Student: The target is a STAS domain-containing protein from Thauera, with this sequence: MSASIAEVFRPEGALTILGRVEPVLEEGRRRLAAGDVSIDLSALVEADSVVVAMLLDWQRAARRAGHRLEIRALPDGLQSLADLYGVDGLLAAAGEEAR

The starting design is a 94-residue minibinder: MSEEEKEEKKLNKLRKKIVEDIIILLIRGEADGTIDFKPFYYISELGNKYFSNPSKPPSKKTIKEYKKAAKKFAKENLDEELAKKVNKLLDKLD

The predicted pose of the binder on its target:
Amino acid sequence: MSASIAEVFRPEGALTILGRVEPVLEEGRRRLAAGDVSIDLSALVEADSVVVAMLLDWQRAARRAGHRLEIRALPDGLQSLADLYGVDGLLAAAGEEAR
Amino acid sequence: MSEEEKEEKKLNKLRKKIVEDIIILLIRGEADGTIDFKPFYYISELGNKYFSNPSKPPSKKTIKEYKKAAKKFAKENLDEELAKKVNKLLDKLD
């Protein structure tokens, strides 16, 4: 029986293609290897398309570990980009039990 | 509006378009499981290294160096089909 309480990961500041996102990526990977994670994007001051790629990488880490990834507060602009890129279904599956 | 402001807007448009097109290719490769995040991040970081000053467009020499570095990285780290698509986008960069 999996725990119902997911550890919350709430990155702050800017996550953009021109920034240093690797430490945040690695932290999310490490948490997802250890258990279920709820990633809360509400504290980001700026976010661009790189966040979509980070979320996809985290989904893969979660699936490999057999843990759940929940995505909260995805900005509307990123939701639109996920639709445009054809990966919105993959992001939605992160919050559901998809096997 | 000054010519400098027009050049700045054009630079931002070119950077955004090329980056977005590369992101689309790499995101689709990630979804297919053909690449990891590392090739995406490295190509993006190279762009940041060469286009970090938005107030002035990069020189032709700087663009040439970026293209050479990014093409070498793509050849060494992406499968052949994806590398060709990335190279085609890099060739659009002027």

Where do they meet?

Tutor: All structures and outcomes here are model predictions rather than experimental findings. On the binder's first helix, I24 and I27 rest against target Y85, while E30 forms a salt bridge with target R60, as does D36 in the following loop. On its second helix, F37, F40 and Y41 cover a largely hydrophobic target surface that includes I17, V21, V50 and A53.

Student: Binder S44, on the second helix, touches target I17. What happens with S to A at position 44?

Tutor: The variant is predicted to bind more weakly, so the starting design remains the parent sequence. It has no reliable pose. The hydroxyl may matter, although the serine shows no hydrogen bond to the target.

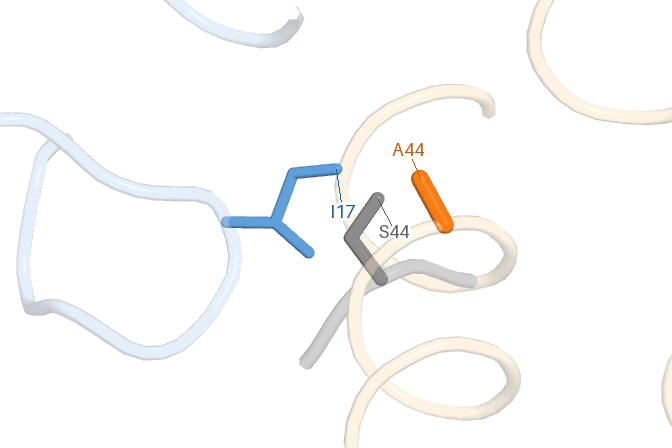
S to A at position 44 beside target I17, with the old side chain gray, the new one orange and the target blue. Here and below, any dashes link polar atoms that lie close in one sampled model; the discussion ignores those that don't recur across predictions.

Student: One turn along, binder N48 touches target L18. What about N to K at position 48?

Tutor: It underperforms in silico and is dropped. Its placement on the target is uncertain, so contacts cannot say why.

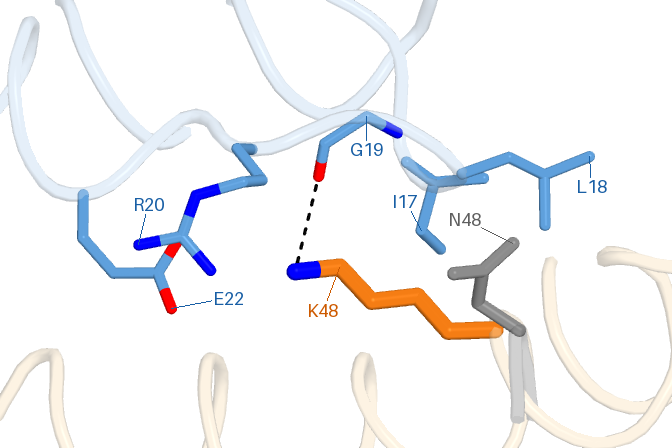
N to K at position 48, with target I17, L18 and R20.

Student: Binder K38, also on the second helix, has no steady target contact. How does K to E at position 38 fare?

Tutor: This variant is predicted to bind far more tightly and becomes the parent sequence. E38 forms a salt bridge with target R29. That pairing seems to outweigh the nearby negative charge of target E26, and the loss of contacts from binder D36 to target R60 and binder F37 to target V21.

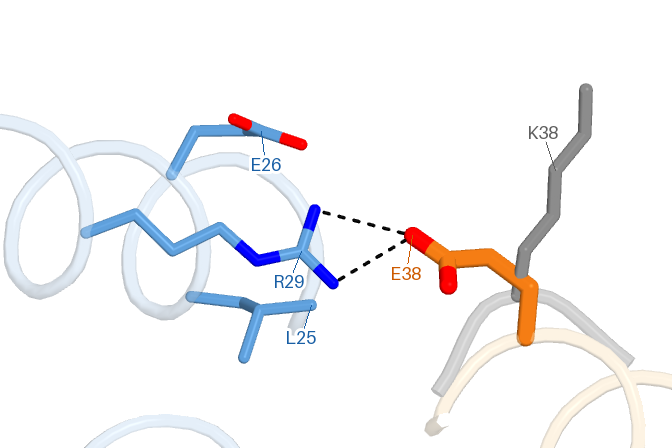
K to E at position 38, with target L25, E26 and R29.

Student: Binder I27 lies against target Y85. What does I to L at position 27 do?

Tutor: Predicted binding is far worse, so isoleucine stays. The leucine touches target V52 and A53 in place of Y85. Moving the side chain's branch point probably spoils the fit against that aromatic ring.

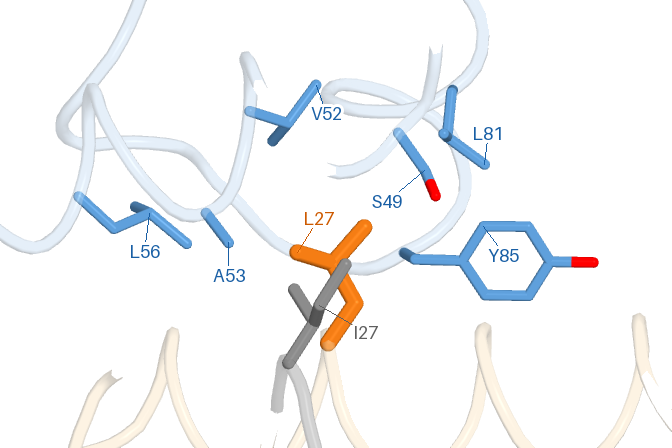
I to L at position 27, with target V52, A53 and Y85.

Student: And I to Y at position 27, at that same contact with target Y85?

Tutor: It also underperforms badly in silico, and no dependable pose emerges. The ring may be too large, and together the two variants suggest that this spot suits isoleucine's shape.

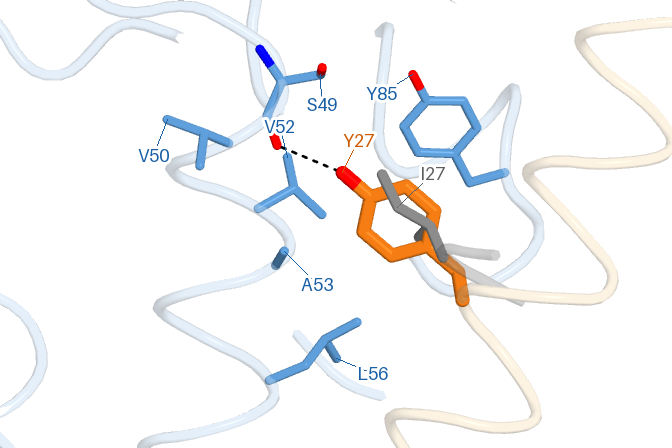
I to Y at position 27, with target S49, A53 and Y85.

Student: Back at the serine touching target I17, what about S to K at position 44?

Tutor: That variant is predicted to bind far more weakly and is set aside. It cannot be placed with confidence. A long, charged side chain may be hard to accommodate beside a hydrophobic residue.

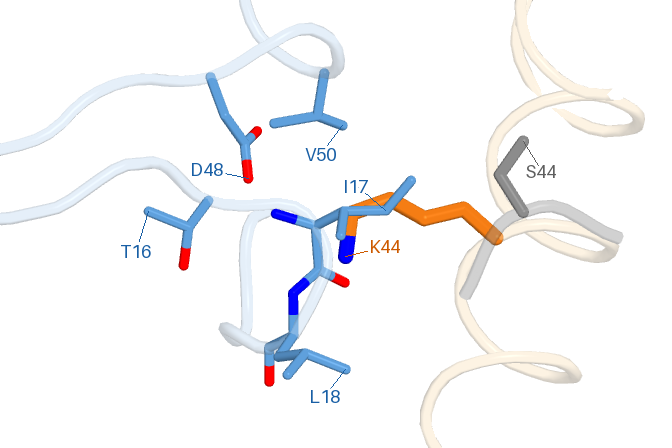
S to K at position 44, laid onto the parent sequence's pose, with target I17, D48 and V50.

Student: Binder Y41 touches target I17, V21, E22 and V50, and hydrogen bonds to the backbone of target G19. What follows from Y to N at position 41?

Tutor: Much worse predicted binding, so tyrosine stays. The pose is uncertain, but asparagine, though able to hydrogen bond, presumably cannot cover the surface that the ring does.

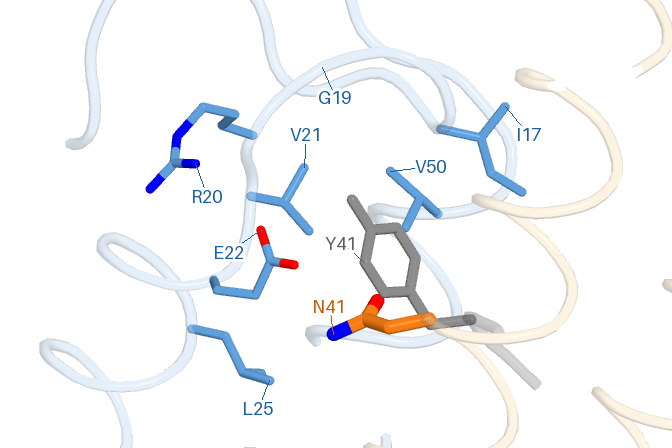
Y to N at position 41, laid onto the parent sequence's pose, with target I17, G19, V21 and V50.

Student: Binder I35 sits in the loop, now without a lasting target contact. What about I to L at position 35?

Tutor: It underperforms by a wide margin in silico and is dropped. There is no trustworthy pose, and contacts do not explain the loss. Isoleucine might help shape the loop between the helices.

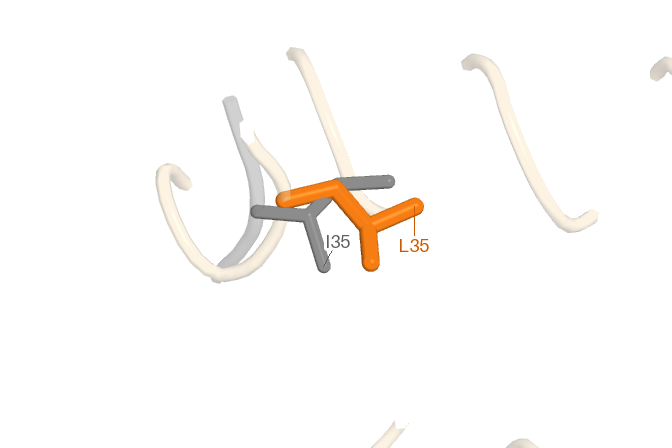
I to L at position 35, with no target residue near enough to draw.

Student: Binder P39, in the second helix, also lacks a steady contact. How does P to Q at position 39 turn out?

Tutor: It is predicted to bind better, and the mutation joins the parent sequence. Q39 makes no steady contact either, but binder I23 now touches target I17, and binder Y41 hydrogen bonds to that residue's backbone. Proline restricts the backbone, so replacing it may let the helix settle differently.

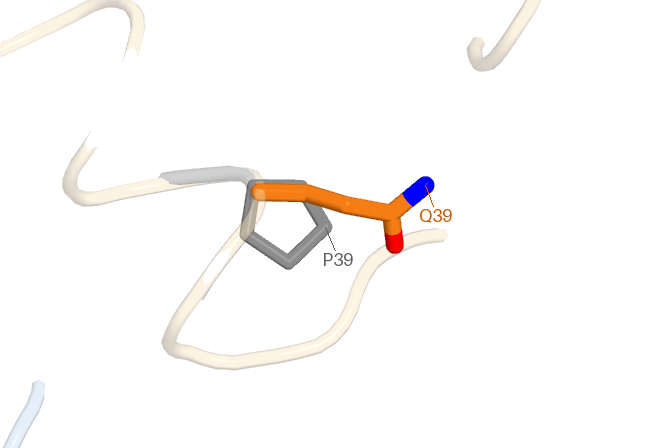
P to Q at position 39, with no target residue close enough to show.

Student: On the first helix, binder A31 touches target L56. What does A to H at position 31 give?

Tutor: Far weaker predicted binding, so alanine stays. Histidine keeps the contact with target L56 and reaches V87 too, but a bulky, polar ring probably fits poorly among these hydrophobic side chains.

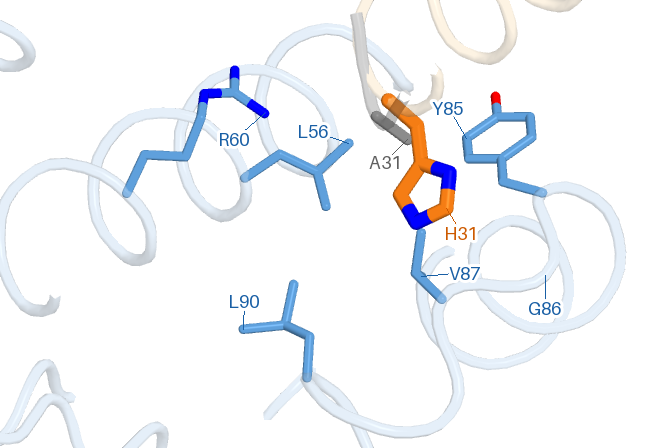
A to H at position 31, with target L56, Y85 and V87.

Student: Binder N48 now touches target I17 and L18. What does N to K at position 48 do in this parent sequence?

Tutor: Here it outperforms in silico and is carried forward. Lysine touches the same two residues, perhaps through the hydrocarbon part of its side chain, while binder F40 loses contact with target V50. The contacts do not clearly explain the gain. Since this mutation underperforms in the starting design, its effect appears to depend on binder E38, Q39 or both.

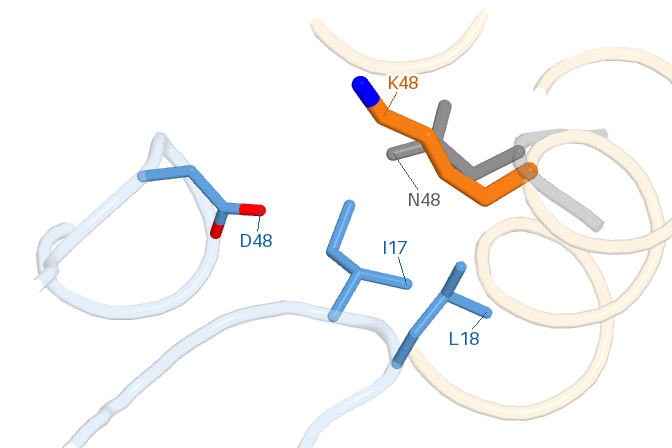
N to K at position 48, with target I17, L18 and D48.

Student: Binder Y41 hydrogen bonds to the backbone of target I17 and still touches I17, V21, E22 and V50. What about Y to H at position 41?

Tutor: Predicted binding is about the same, so the parent sequence stands. Histidine keeps the hydrogen bond and the contacts with target I17 and V21, while binder F40 regains target V50. A smaller ring that can donate a hydrogen bond seems sufficient.

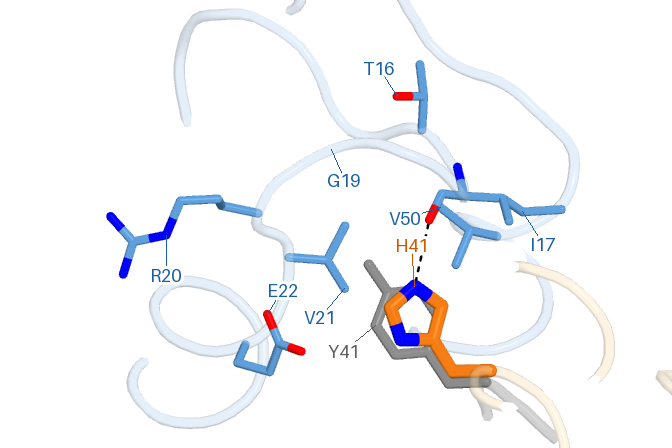
Y to H at position 41, with target I17, V21, E22 and V50.

Student: Binder R28, on the first helix, leans on target Y85. How does R to K at position 28 compare?

Tutor: It performs about equally in silico, and arginine stays. Lysine also lies against target Y85, and binder F40 again picks up target V50. Either long, positive side chain appears to serve.

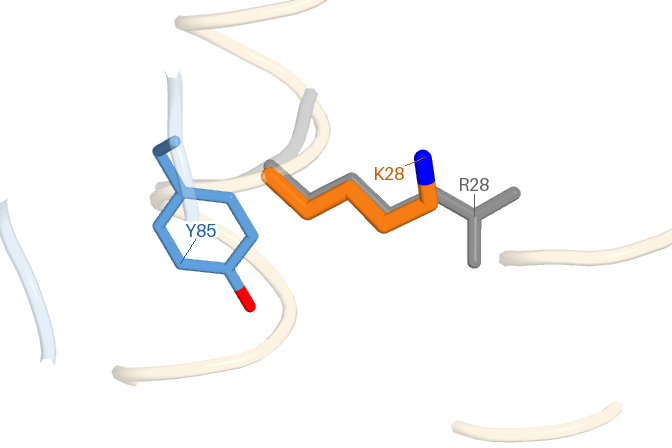
R to K at position 28, with target Y85.

Student: What about Y to A at position 41, replacing the ring that lies against target I17 and V21?

Tutor: The variant is predicted to bind far worse and is not kept. Alanine only grazes target I17. Binder I24 and R28 also lose a hydrogen bond and a packing contact, respectively, with target Y85, and new contacts with target L84 and V50 apparently do not compensate. Alongside asparagine and histidine, this points to a need for an aromatic ring.

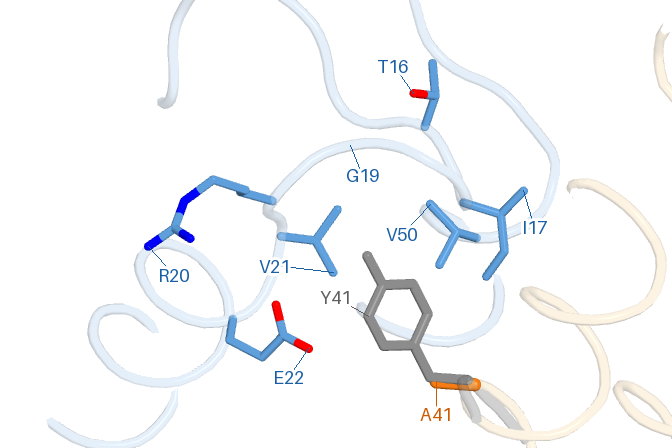
Y to A at position 41, with target I17, V21 and V50.

Student: Binder S44 now only brushes target I17. What happens with S to Y at position 44?

Tutor: It underperforms heavily in silico, so serine stays. Tyrosine hydrogen bonds to target D48 and the I17 backbone and touches V50, and binder R28 and F40 gain contacts too. However, binder Y41 loses its hydrogen bond to target I17, binder I23 leaves that residue, and binder I24 loses its hydrogen bond to target Y85. The new ring may gain its contacts by displacing better ones.

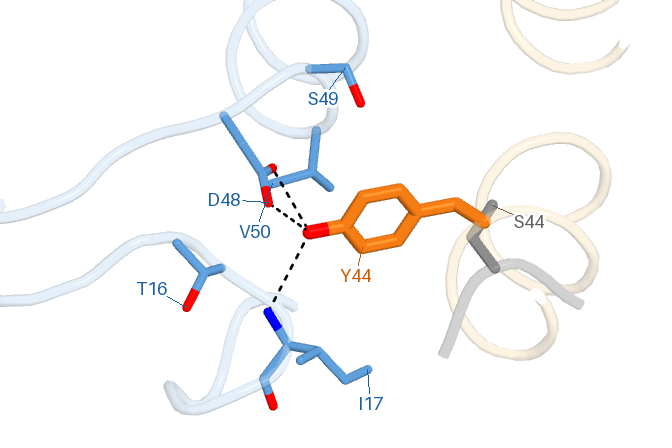
S to Y at position 44, with target I17, D48 and V50.

Student: Binder A31 now touches target L56 and Y85. What about A to I at position 31?

Tutor: Binding is predicted to be far weaker, so the mutation is dropped. No reliable pose emerges. Since hydrophobic isoleucine and polar histidine both fare poorly, size is the likelier problem.

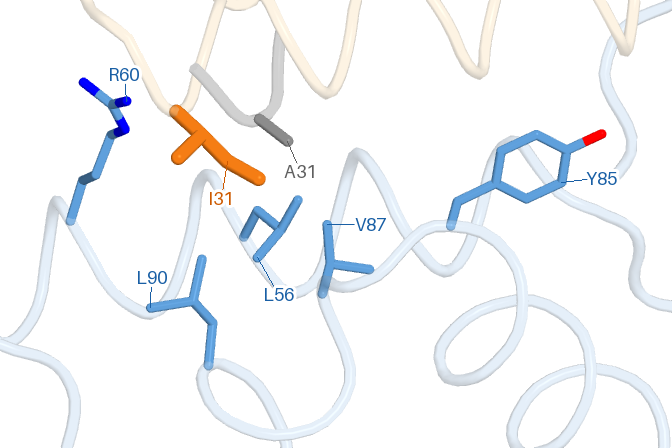
A to I at position 31, with target L56, Y85 and V87.

Student: Which design comes out best overall?

Tutor: The one combining K to E at position 38, P to Q at position 39 and N to K at position 48. It is predicted to bind far more tightly than the start, with a confidently modelled interface. Its sequence is: MSEEEKEEKKLNKLRKKIVEDIIILLIRGEADGTIDFEQFYYISELGKKYFSNPSKPPSKKTIKEYKKAAKKFAKENLDEELAKKVNKLLDKLD

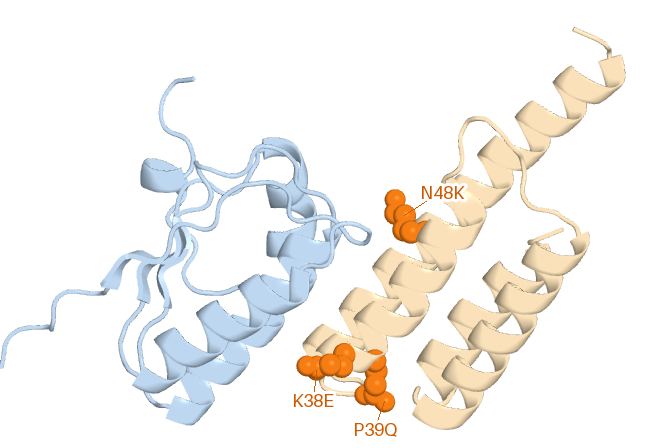
The whole final complex, with the target pale blue, the binder pale orange and the side chains that differ from the start as orange spheres.

Student: What does this target want from a binder?

Tutor: The predictions favor a hydrophobic core flanked by salt bridges. On the binder's first helix, that means isoleucine at 27 against target Y85, a small alanine at 31 by target L56, and arginine or lysine at 28. On the second, it means glutamate at 38 facing target R29, a hydrogen-bonding aromatic ring at 41 by target I17 and V21, and a small, polar serine at 44. Glutamine is favored over proline at 39, and lysine at 48 once E38 and Q39 are present.

Binder I23, I24, F37 and F40 add hydrophobic contacts and E30 pairs with target R60, though no variant tests them. The predictions argue against added bulk at 31 or 44, losing the ring at 41, and treating leucine as interchangeable with isoleucine at 27 or 35.